# Side-chain substitutions in a minibinder for NipSnap homolog 3A-like

The target is protein NipSnap homolog 3A-like, from Asterias.

Target sequence: MTAVLGKRIFSALSVLQIPSTLRQCRNLHTSINRSKFFELRTYVIKPACFKDYLDLSNEKFHLRTAHSKNNGFWLSELGGLNEVTHIWEYDDFAHRTSVRQKLALDPDWQSQYIKTMLPYLDKQENVVLMESPLKKTEDAPLQEGGVYELCGYEVKKGCEDEVMQMIMSRAKLMEGLGDSKLMGLYSTEVGPNNSVYQLWNFKSLDNRQETMKKTKDDADGLSSHVTSMFNKIMIPSSFSFLK

Starting binder sequence: SEDELAEIAAELIKENEGARNIELRRDPSGDIYGIYTDEDGDRRRVYLFFRELADGDVRVFLINIPEPPN

Computed backbone of the complex, before any changes:
Amino acid sequence: MTAVLGKRIFSALSVLQIPSTLRQCRNLHTSINRSKFFELRTYVIKPACFKDYLDLSNEKFHLRTAHSKNNGFWLSELGGLNEVTHIWEYDDFAHRTSVRQKLALDPDWQSQYIKTMLPYLDKQENVVLMESPLKKTEDAPLQEGGVYELCGYEVKKGCEDEVMQMIMSRAKLMEGLGDSKLMGLYSTEVGPNNSVYQLWNFKSLDNRQETMKKTKDDADGLSSHVTSMFNKIMIPSSFSFLK
Amino acid sequence: SEDELAEIAAELIKENEGARNIELRRDPSGDIYGIYTDEDGDRRRVYLFFRELADGDVRVFLINIPEPPN
Repeated sequence: MTAVLGKRIFSALSVLQIPSTLRQCRNLHTSINRSKFFELRTYVIKPACFKDYLDLSNEKFHLRTAHSKNNGFWLSELGGLNEVTHIWEYDDFAHRTSVRQKLALDPDWQSQYIKTMLPYLDKQENVVLMESPLKKTEDAPLQEGGVYELCGYEVKKGCEDEVMQMIMSRAKLMEGLGDSKLMGLYSTEVGPNNSVYQLWNFKSLDNRQETMKKTKDDADGLSSHVTSMFNKIMIPSSFSFLK
Repeated sequence: SEDELAEIAAELIKENEGARNIELRRDPSGDIYGIYTDEDGDRRRVYLFFRELADGDVRVFLINIPEPPN
């Protein structure tokens, strides 16, 4: 009992605060980076058009990346079929607006890609994500040729920070096993309310399964704060920045 | 810088938790943590993450885990 209680005391310390007066007294001019702004786009492609969609996209992707930075482009392998997910980085909403306006007026983009591509789609969705203060977005995988997983959690109102801390605690334990890497942790700015998104890279699906088994006990408190969840296993496209 | 904020956070932890020896390090992802020995003699990490608030205060998120097996 005493040893268990001692561990609970240490694990209960979860937040502290550095007052601005203390920062000024120590003459600290913090350069904490602004949270990055992302758009996650999901397309469902007609099954009969999926190969044509990918061939066209592989050929024409450069027309899109000329306008803004791609974070990655993935094909759903499990948890979705004939589906792609791609993530774009922007400085802010004004930057995104400018990029979208330029795309609308780009005759090469419109005639060579959009006009042919749109009929291949059944559905398009997007969400706006903000980078968590607990995780700097990674720009390189643990291992190329592995797999990615996108997880979305809908959290109970007011629990977002606590859920992110729980996710990061488990993530550090998972990464310590050597076969997984948390690529990013995000909250929704526009889209499903009170949602937290995670992007993972694993060496393989079998490595993922083993890692999940070894760390399952660390998720006990998380389920009480989460009302729903989804996940997708994804493979990067040949033209994705993250491979 | 986050290194300077981490030093302040470590001092506050020592002052509030008593004479605890916390050594700051970075993991392979570049994240800052303090390594220490708990009451049971087990090695632990406390990761430090920072969010600047509108009033200029900095919230420090503490994530405490056992030393990873790697």

All structures and binding outcomes here are computed predictions, not measurements.

## Trial 1: E17F

The E17F variant, set against the starting binder, is predicted to bind the target about equally well. The binder's E17, on the helix, has no lasting contact with the target, and phenylalanine only grazes target S11. Elsewhere, binder S29 gains a hydrogen bond to target E138, while binder E11 loses its salt bridge to target R26. The starting binder remains the working design.

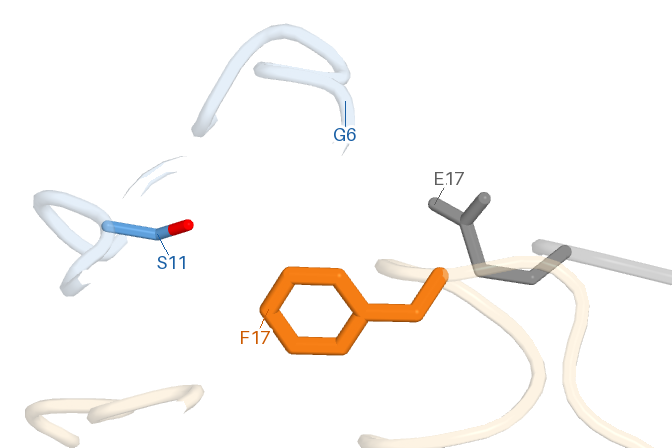
E17F near target G6 and S11, with the old binder laid onto the new pose, the old side chain gray, the new one orange and target residues blue. Dashes in these pictures mark polar contacts in a single prediction; some don't hold up in repeat predictions, and the text doesn't count them.

## Trial 2: A9P

A9P renders the binder less potent in the prediction and is dropped. The binder's A9 lightly touches target L16 and I18, whereas proline makes no stable contact. The pose shifts, and binder L5 and I8 both leave target I18. Proline lacks the amide hydrogen that helical hydrogen bonding needs, so it probably distorts the helix carrying these hydrophobic side chains.

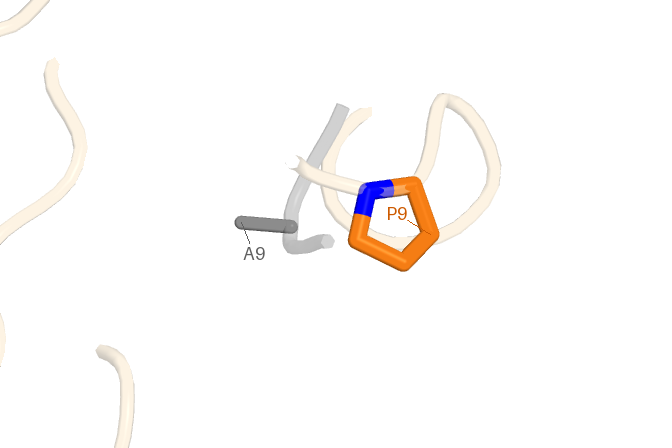
A9P, with the old binder laid onto the new pose and no target residue close enough to draw.

## Trial 3: G56S

With the working design as the baseline, G56S lowers predicted affinity and is not kept. At this position, the start of the binder's fourth strand, glycine and serine both make a backbone hydrogen bond to target R23. The contacts do not explain the loss, but the backbone here may prefer a shape that glycine adopts most easily.

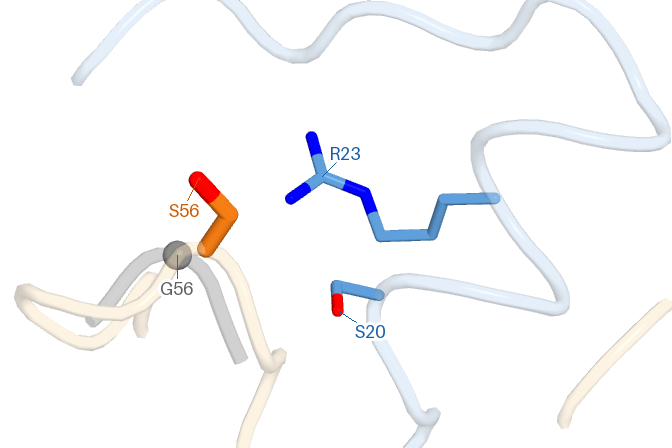
G56S with target S20 and R23.

## Trial 4: F49W+I63Q

The F49W+I63Q variant is predicted to be a much weaker binder than the working design and is discarded. The binder's F49, on the third strand, rests against target L134, and its I63, on the fourth, lies along target Q165, M168 and S169. The variant cannot be placed reliably, so its contacts are unknown. Tryptophan may be too bulky, or glutamine too polar beside the methionine, but the two effects cannot be separated.

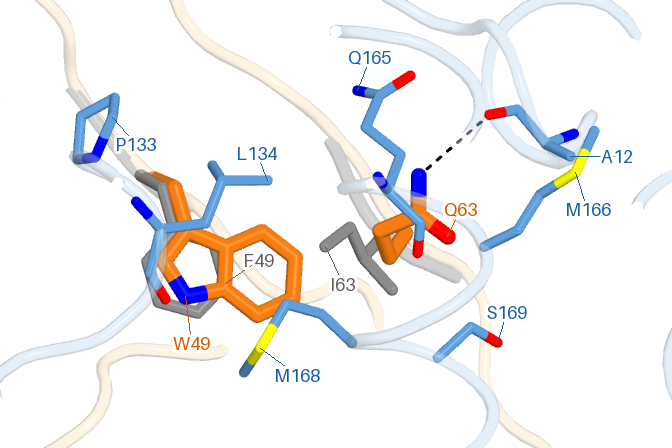
F49W+I63Q with target residues including L134, Q165, M168 and S169.

## Trial 5: G56T

G56T is expected to make the binder far less potent, and glycine stays. Where binder G56 offers a backbone hydrogen bond to target R23, threonine yields no dependable model of the complex. Threonine branches close to the backbone and restricts it more than serine does, so the larger loss fits the idea that this position needs glycine's flexibility or small size.

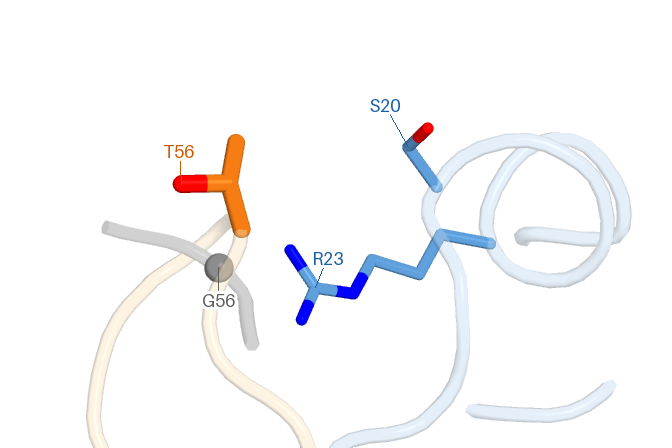
G56T with target S20 and R23.

## Trial 6: E52D+I63L+I65F

Relative to the working design, E52D+I63L+I65F lowers predicted affinity and is set aside. Binder D52 preserves the glutamate's salt bridge to target R23 and adds contact with target I32. Binder L63 holds target M168 but gives up Q165 and S169, while binder F65 trades target S169 and L173 for S11 and K172. The salt bridge from binder R51 to target D161 also disappears. A looser fit along the target helix is plausible, though no single substitution can be blamed.

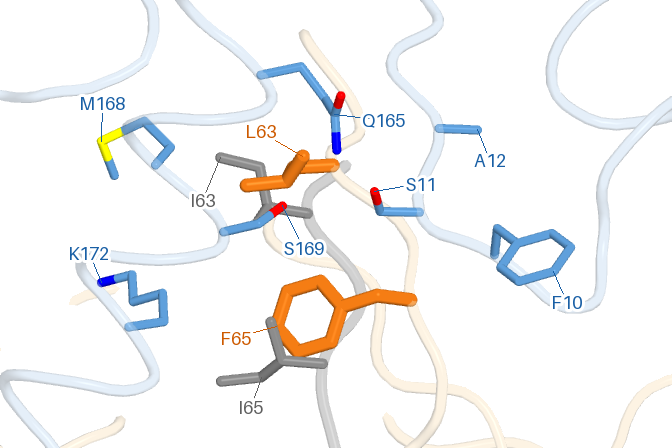
I63L and I65F with target residues including S11, Q165, M168, S169 and K172.

## Trial 7: L62N

The L62N variant is modelled as roughly equivalent to the working design and is not adopted. The binder's L62 contacts target L13, S14 and L16, with backbone hydrogen bonds to S14 and Q165. Asparagine only brushes target F10 and Q165. New contacts from binder F61 to target P133 and from binder I63 to target L134 may compensate. A well-connected residue is not always indispensable.

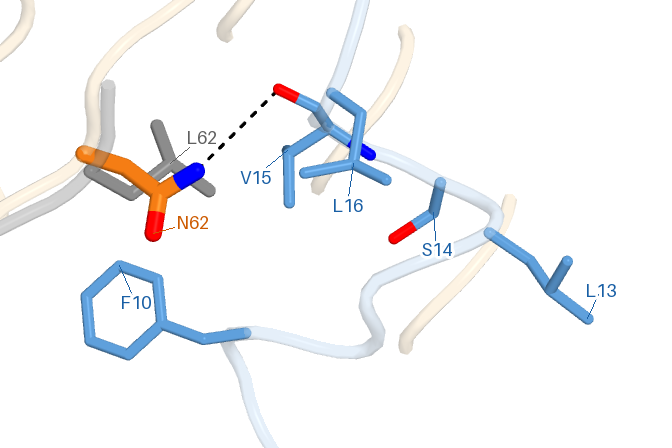
L62N with target F10, L13, S14, V15 and L16.

## Trial 8: I65L+N70Y

I65L+N70Y leaves predicted potency about where it was, and the working design is unchanged. Binder L65 keeps the isoleucine's contacts with target S169 and L173 and also reaches K172, as suits a similar aliphatic side chain. At the binder's C-terminus, neither N70 nor Y70 settles against the target.

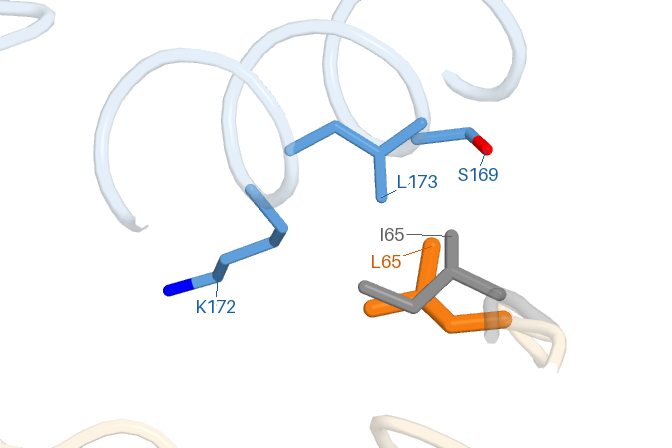
I65L with target S169, K172 and L173.

## Trial 9: Y47W+V58F+I63L

Against the working design, Y47W+V58F+I63L sharply lowers predicted affinity and is rejected. The binder's Y47 leans on target K172, and its I63 meets target Q165, M168 and S169. Binder V58 pairs its backbone with target I18 and fits against R23 and I32. No trustworthy arrangement emerges for the variant. The larger rings may crowd these sites, but neither is tested alone.

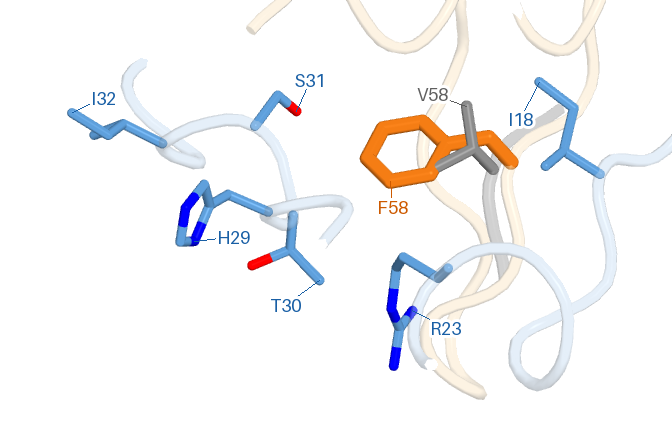
V58F with target residues including I18, R23 and I32.

## Trial 10: Y47D+F49M+R59K

The Y47D+F49M+R59K variant is computed to be a far weaker binder and is not carried forward. It removes the binder's aromatic rings from target K172 and L134, and replaces the arginine that contacts target V15 and forms a salt bridge with D161. The variant's position on the target is uncertain. Aspartate could in principle pair with a lysine, but perhaps cannot replace the broad surface of a ring.

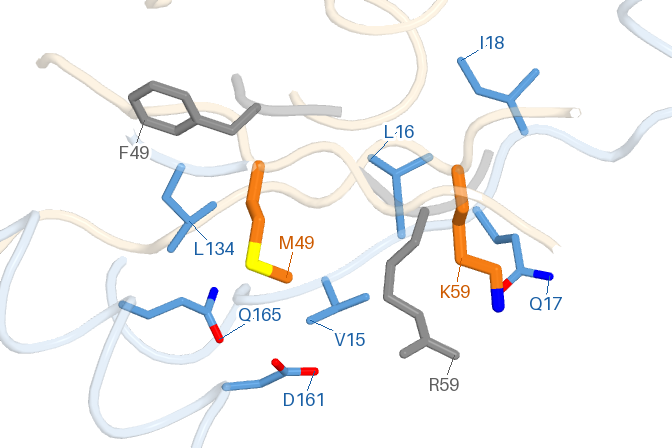
R59K and F49M near target V15, L134 and D161, with the variant laid onto the earlier design's pose.

## Trial 11: R51K

R51K renders the binder more potent in the prediction and enters the working design. On the binder's third strand, R51 touches target P133 and forms a salt bridge with D161. Lysine keeps the positive charge and the P133 contact, but shows no salt bridge in this model. The contacts do not account for the gain, although the slimmer side chain may be easier to accommodate.

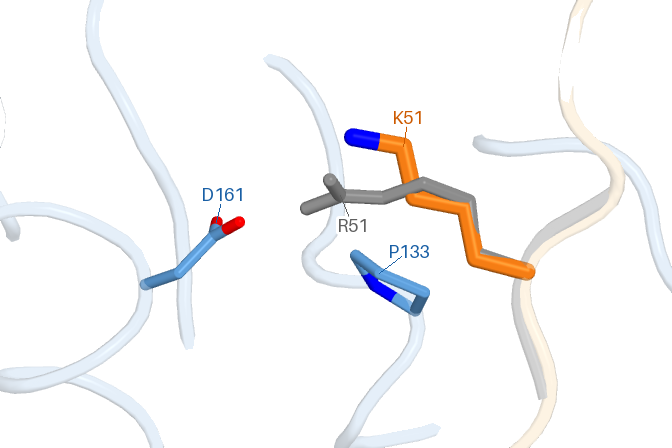
R51K with target P133 and D161.

## Trial 12: I22V+L53A+F61L

With the R51K working design as the baseline, I22V+L53A+F61L greatly reduces predicted affinity and is dropped. Binder position 22 makes no lasting target contact either way, and L53A removes only a light touch on target Q17. The binder's F61 spans target V15, L134, D161 and Q165, whereas leucine retains only L134. Binder R59 also loses its salt bridge to target D161. The missing ring is a plausible cause, though it is not isolated.

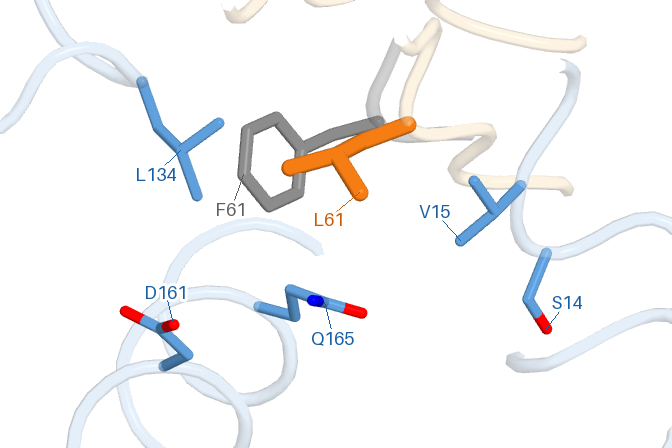
F61L with target S14, V15, L134, D161 and Q165.

## Trial 13: E17F+A19I

The E17F+A19I variant is predicted to be a stronger binder and becomes the working design. In the R51K background, binder E17 already touches target I9 and F10, and phenylalanine extends this to R8 and L16. Binder I19, in the loop after the helix, reaches target F10, where alanine had no stable contact. Binder N16 gains a backbone hydrogen bond with target R8.

The added hydrophobic surface probably helps hold this greasy target loop. E17F alone made little predicted difference on the starting binder, so the gain may come from A19I, from the pair, or from their combination with K51.

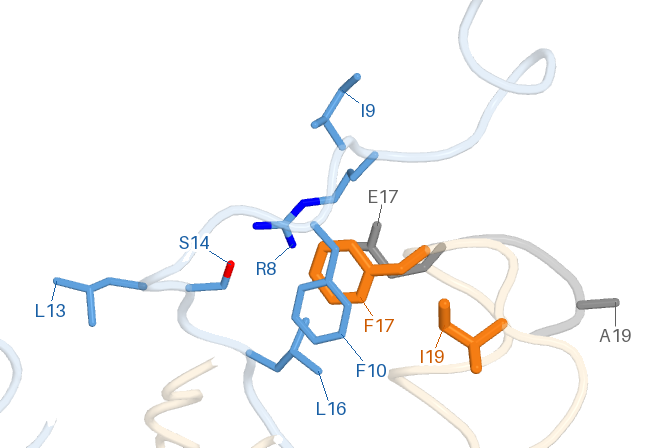
E17F+A19I with target residues including R8, I9, F10 and L16.

## Trial 14: F50L+E52H+L53A

F50L+E52H+L53A makes the binder far less potent in the prediction and is discarded. Binder F50 rests on target I32, while leucine meets target L22 instead. Binder E52 forms a salt bridge with target R23, but histidine only skims target T30. L53A again removes the slight contact with target Q17. The pose moves, and binder L5 loses target I18 and I32. Losing the charge pair and the ring together may unseat this end of the interface.

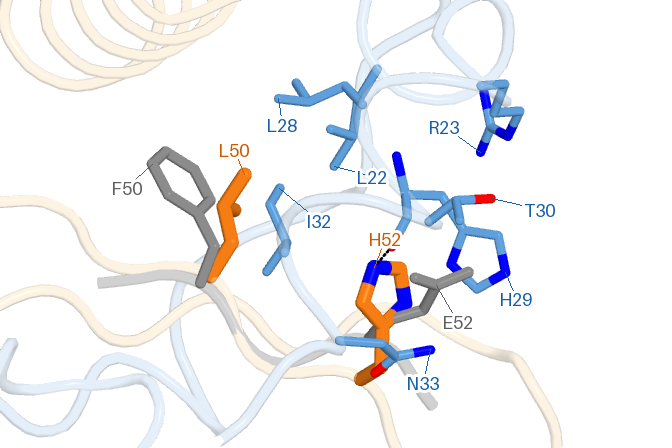
E52H and F50L with target residues including L22, R23, T30 and I32.

## Trial 15: E4A+R59Y+V60A

Compared with the working design, E4A+R59Y+V60A steeply lowers predicted affinity and is not kept. E4A removes the binder helix's contact between position 4 and target L28. Binder Y59 touches target L13 and V15 but cannot replace arginine's salt bridge to D161. Binder V60 pairs its backbone with target L16 and nestles against L16 and I18, whereas alanine scarcely reaches L16. The pose shifts, perhaps because the strand pairing loses both hydrophobic and charged support.

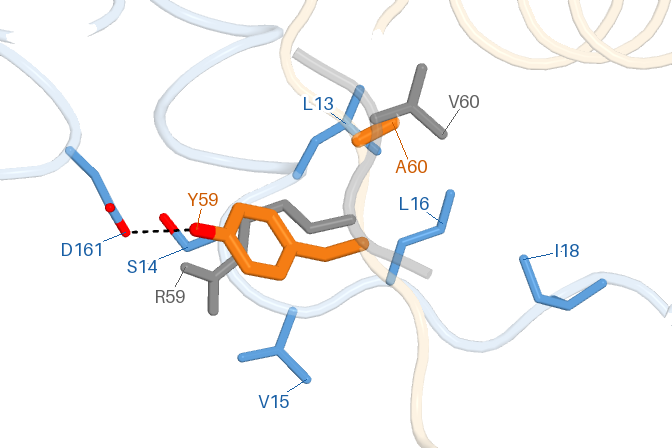
R59Y and V60A with target residues including L13, V15, L16, I18 and D161.

## Trial 16: I22L+P28E+D55N

The I22L+P28E+D55N variant is predicted to bind more strongly than the working design and replaces it. All three positions lie in binder loops. Positions 22 and 28 have no persistent target contact before or after, and N55 grazes target S20 just as D55 does. The contacts leave the gain unexplained, though an effect on the binder's own loop shapes is possible.

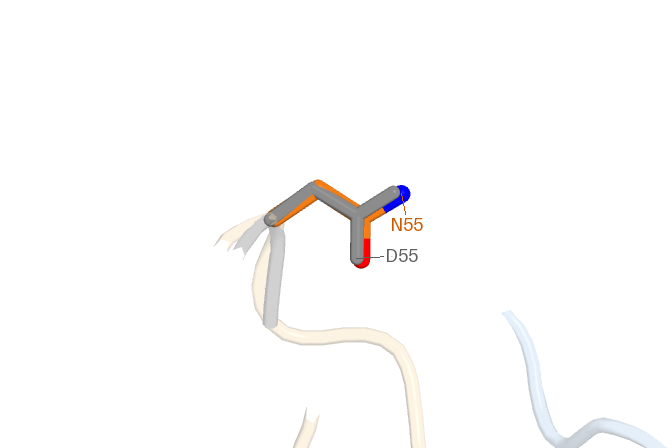
D55N, with no target residue close enough to draw.

## The final design

The best design overall carries E17F+A19I+I22L+P28E+R51K+D55N. It is predicted to bind far more strongly than the starting binder, with a confidently modelled interface in which binder K51 does form a salt bridge with target D161.

Final binder sequence: SEDELAEIAAELIKENFGIRNLELRRDESGDIYGIYTDEDGDRRRVYLFFKELANGDVRVFLINIPEPPN

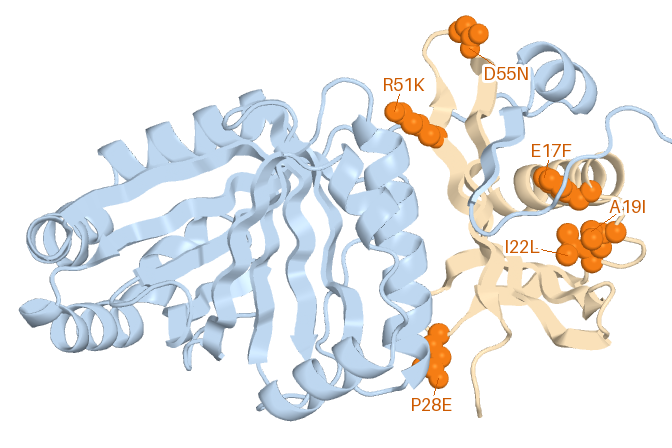
The whole final complex, with the target pale blue, the binder pale orange and side chains that differ from the start as orange spheres.

## What this target wants from a binder

The predictions favor a binder strand that pairs its backbone with target A12, S14, L16 and I18. Along it, they favor compact hydrophobic V58 and V60, positive R59 for target D161, aromatic F61 between target V15 and L134, and aliphatic I63 against target M168. Most of this evidence comes from combined substitutions, so individual roles are inferred. Binder G56 is best left as glycine, while position 62 tolerates asparagine and position 65 leucine.

On the neighboring strand, the favored binder keeps aromatic Y47, F49 and F50 against target K172, L134 and I32, respectively. It has lysine at 51 near target P133 and D161, and an acid at 52 for target R23. Binder L5 and I8 cover target I18, and hydrophobic F17 and I19 together gather around target F10.

The predictions argue against proline at binder position 9, serine or threonine at 56, and combinations that enlarge or shrink the fitted strand side chains or remove their charge pairs.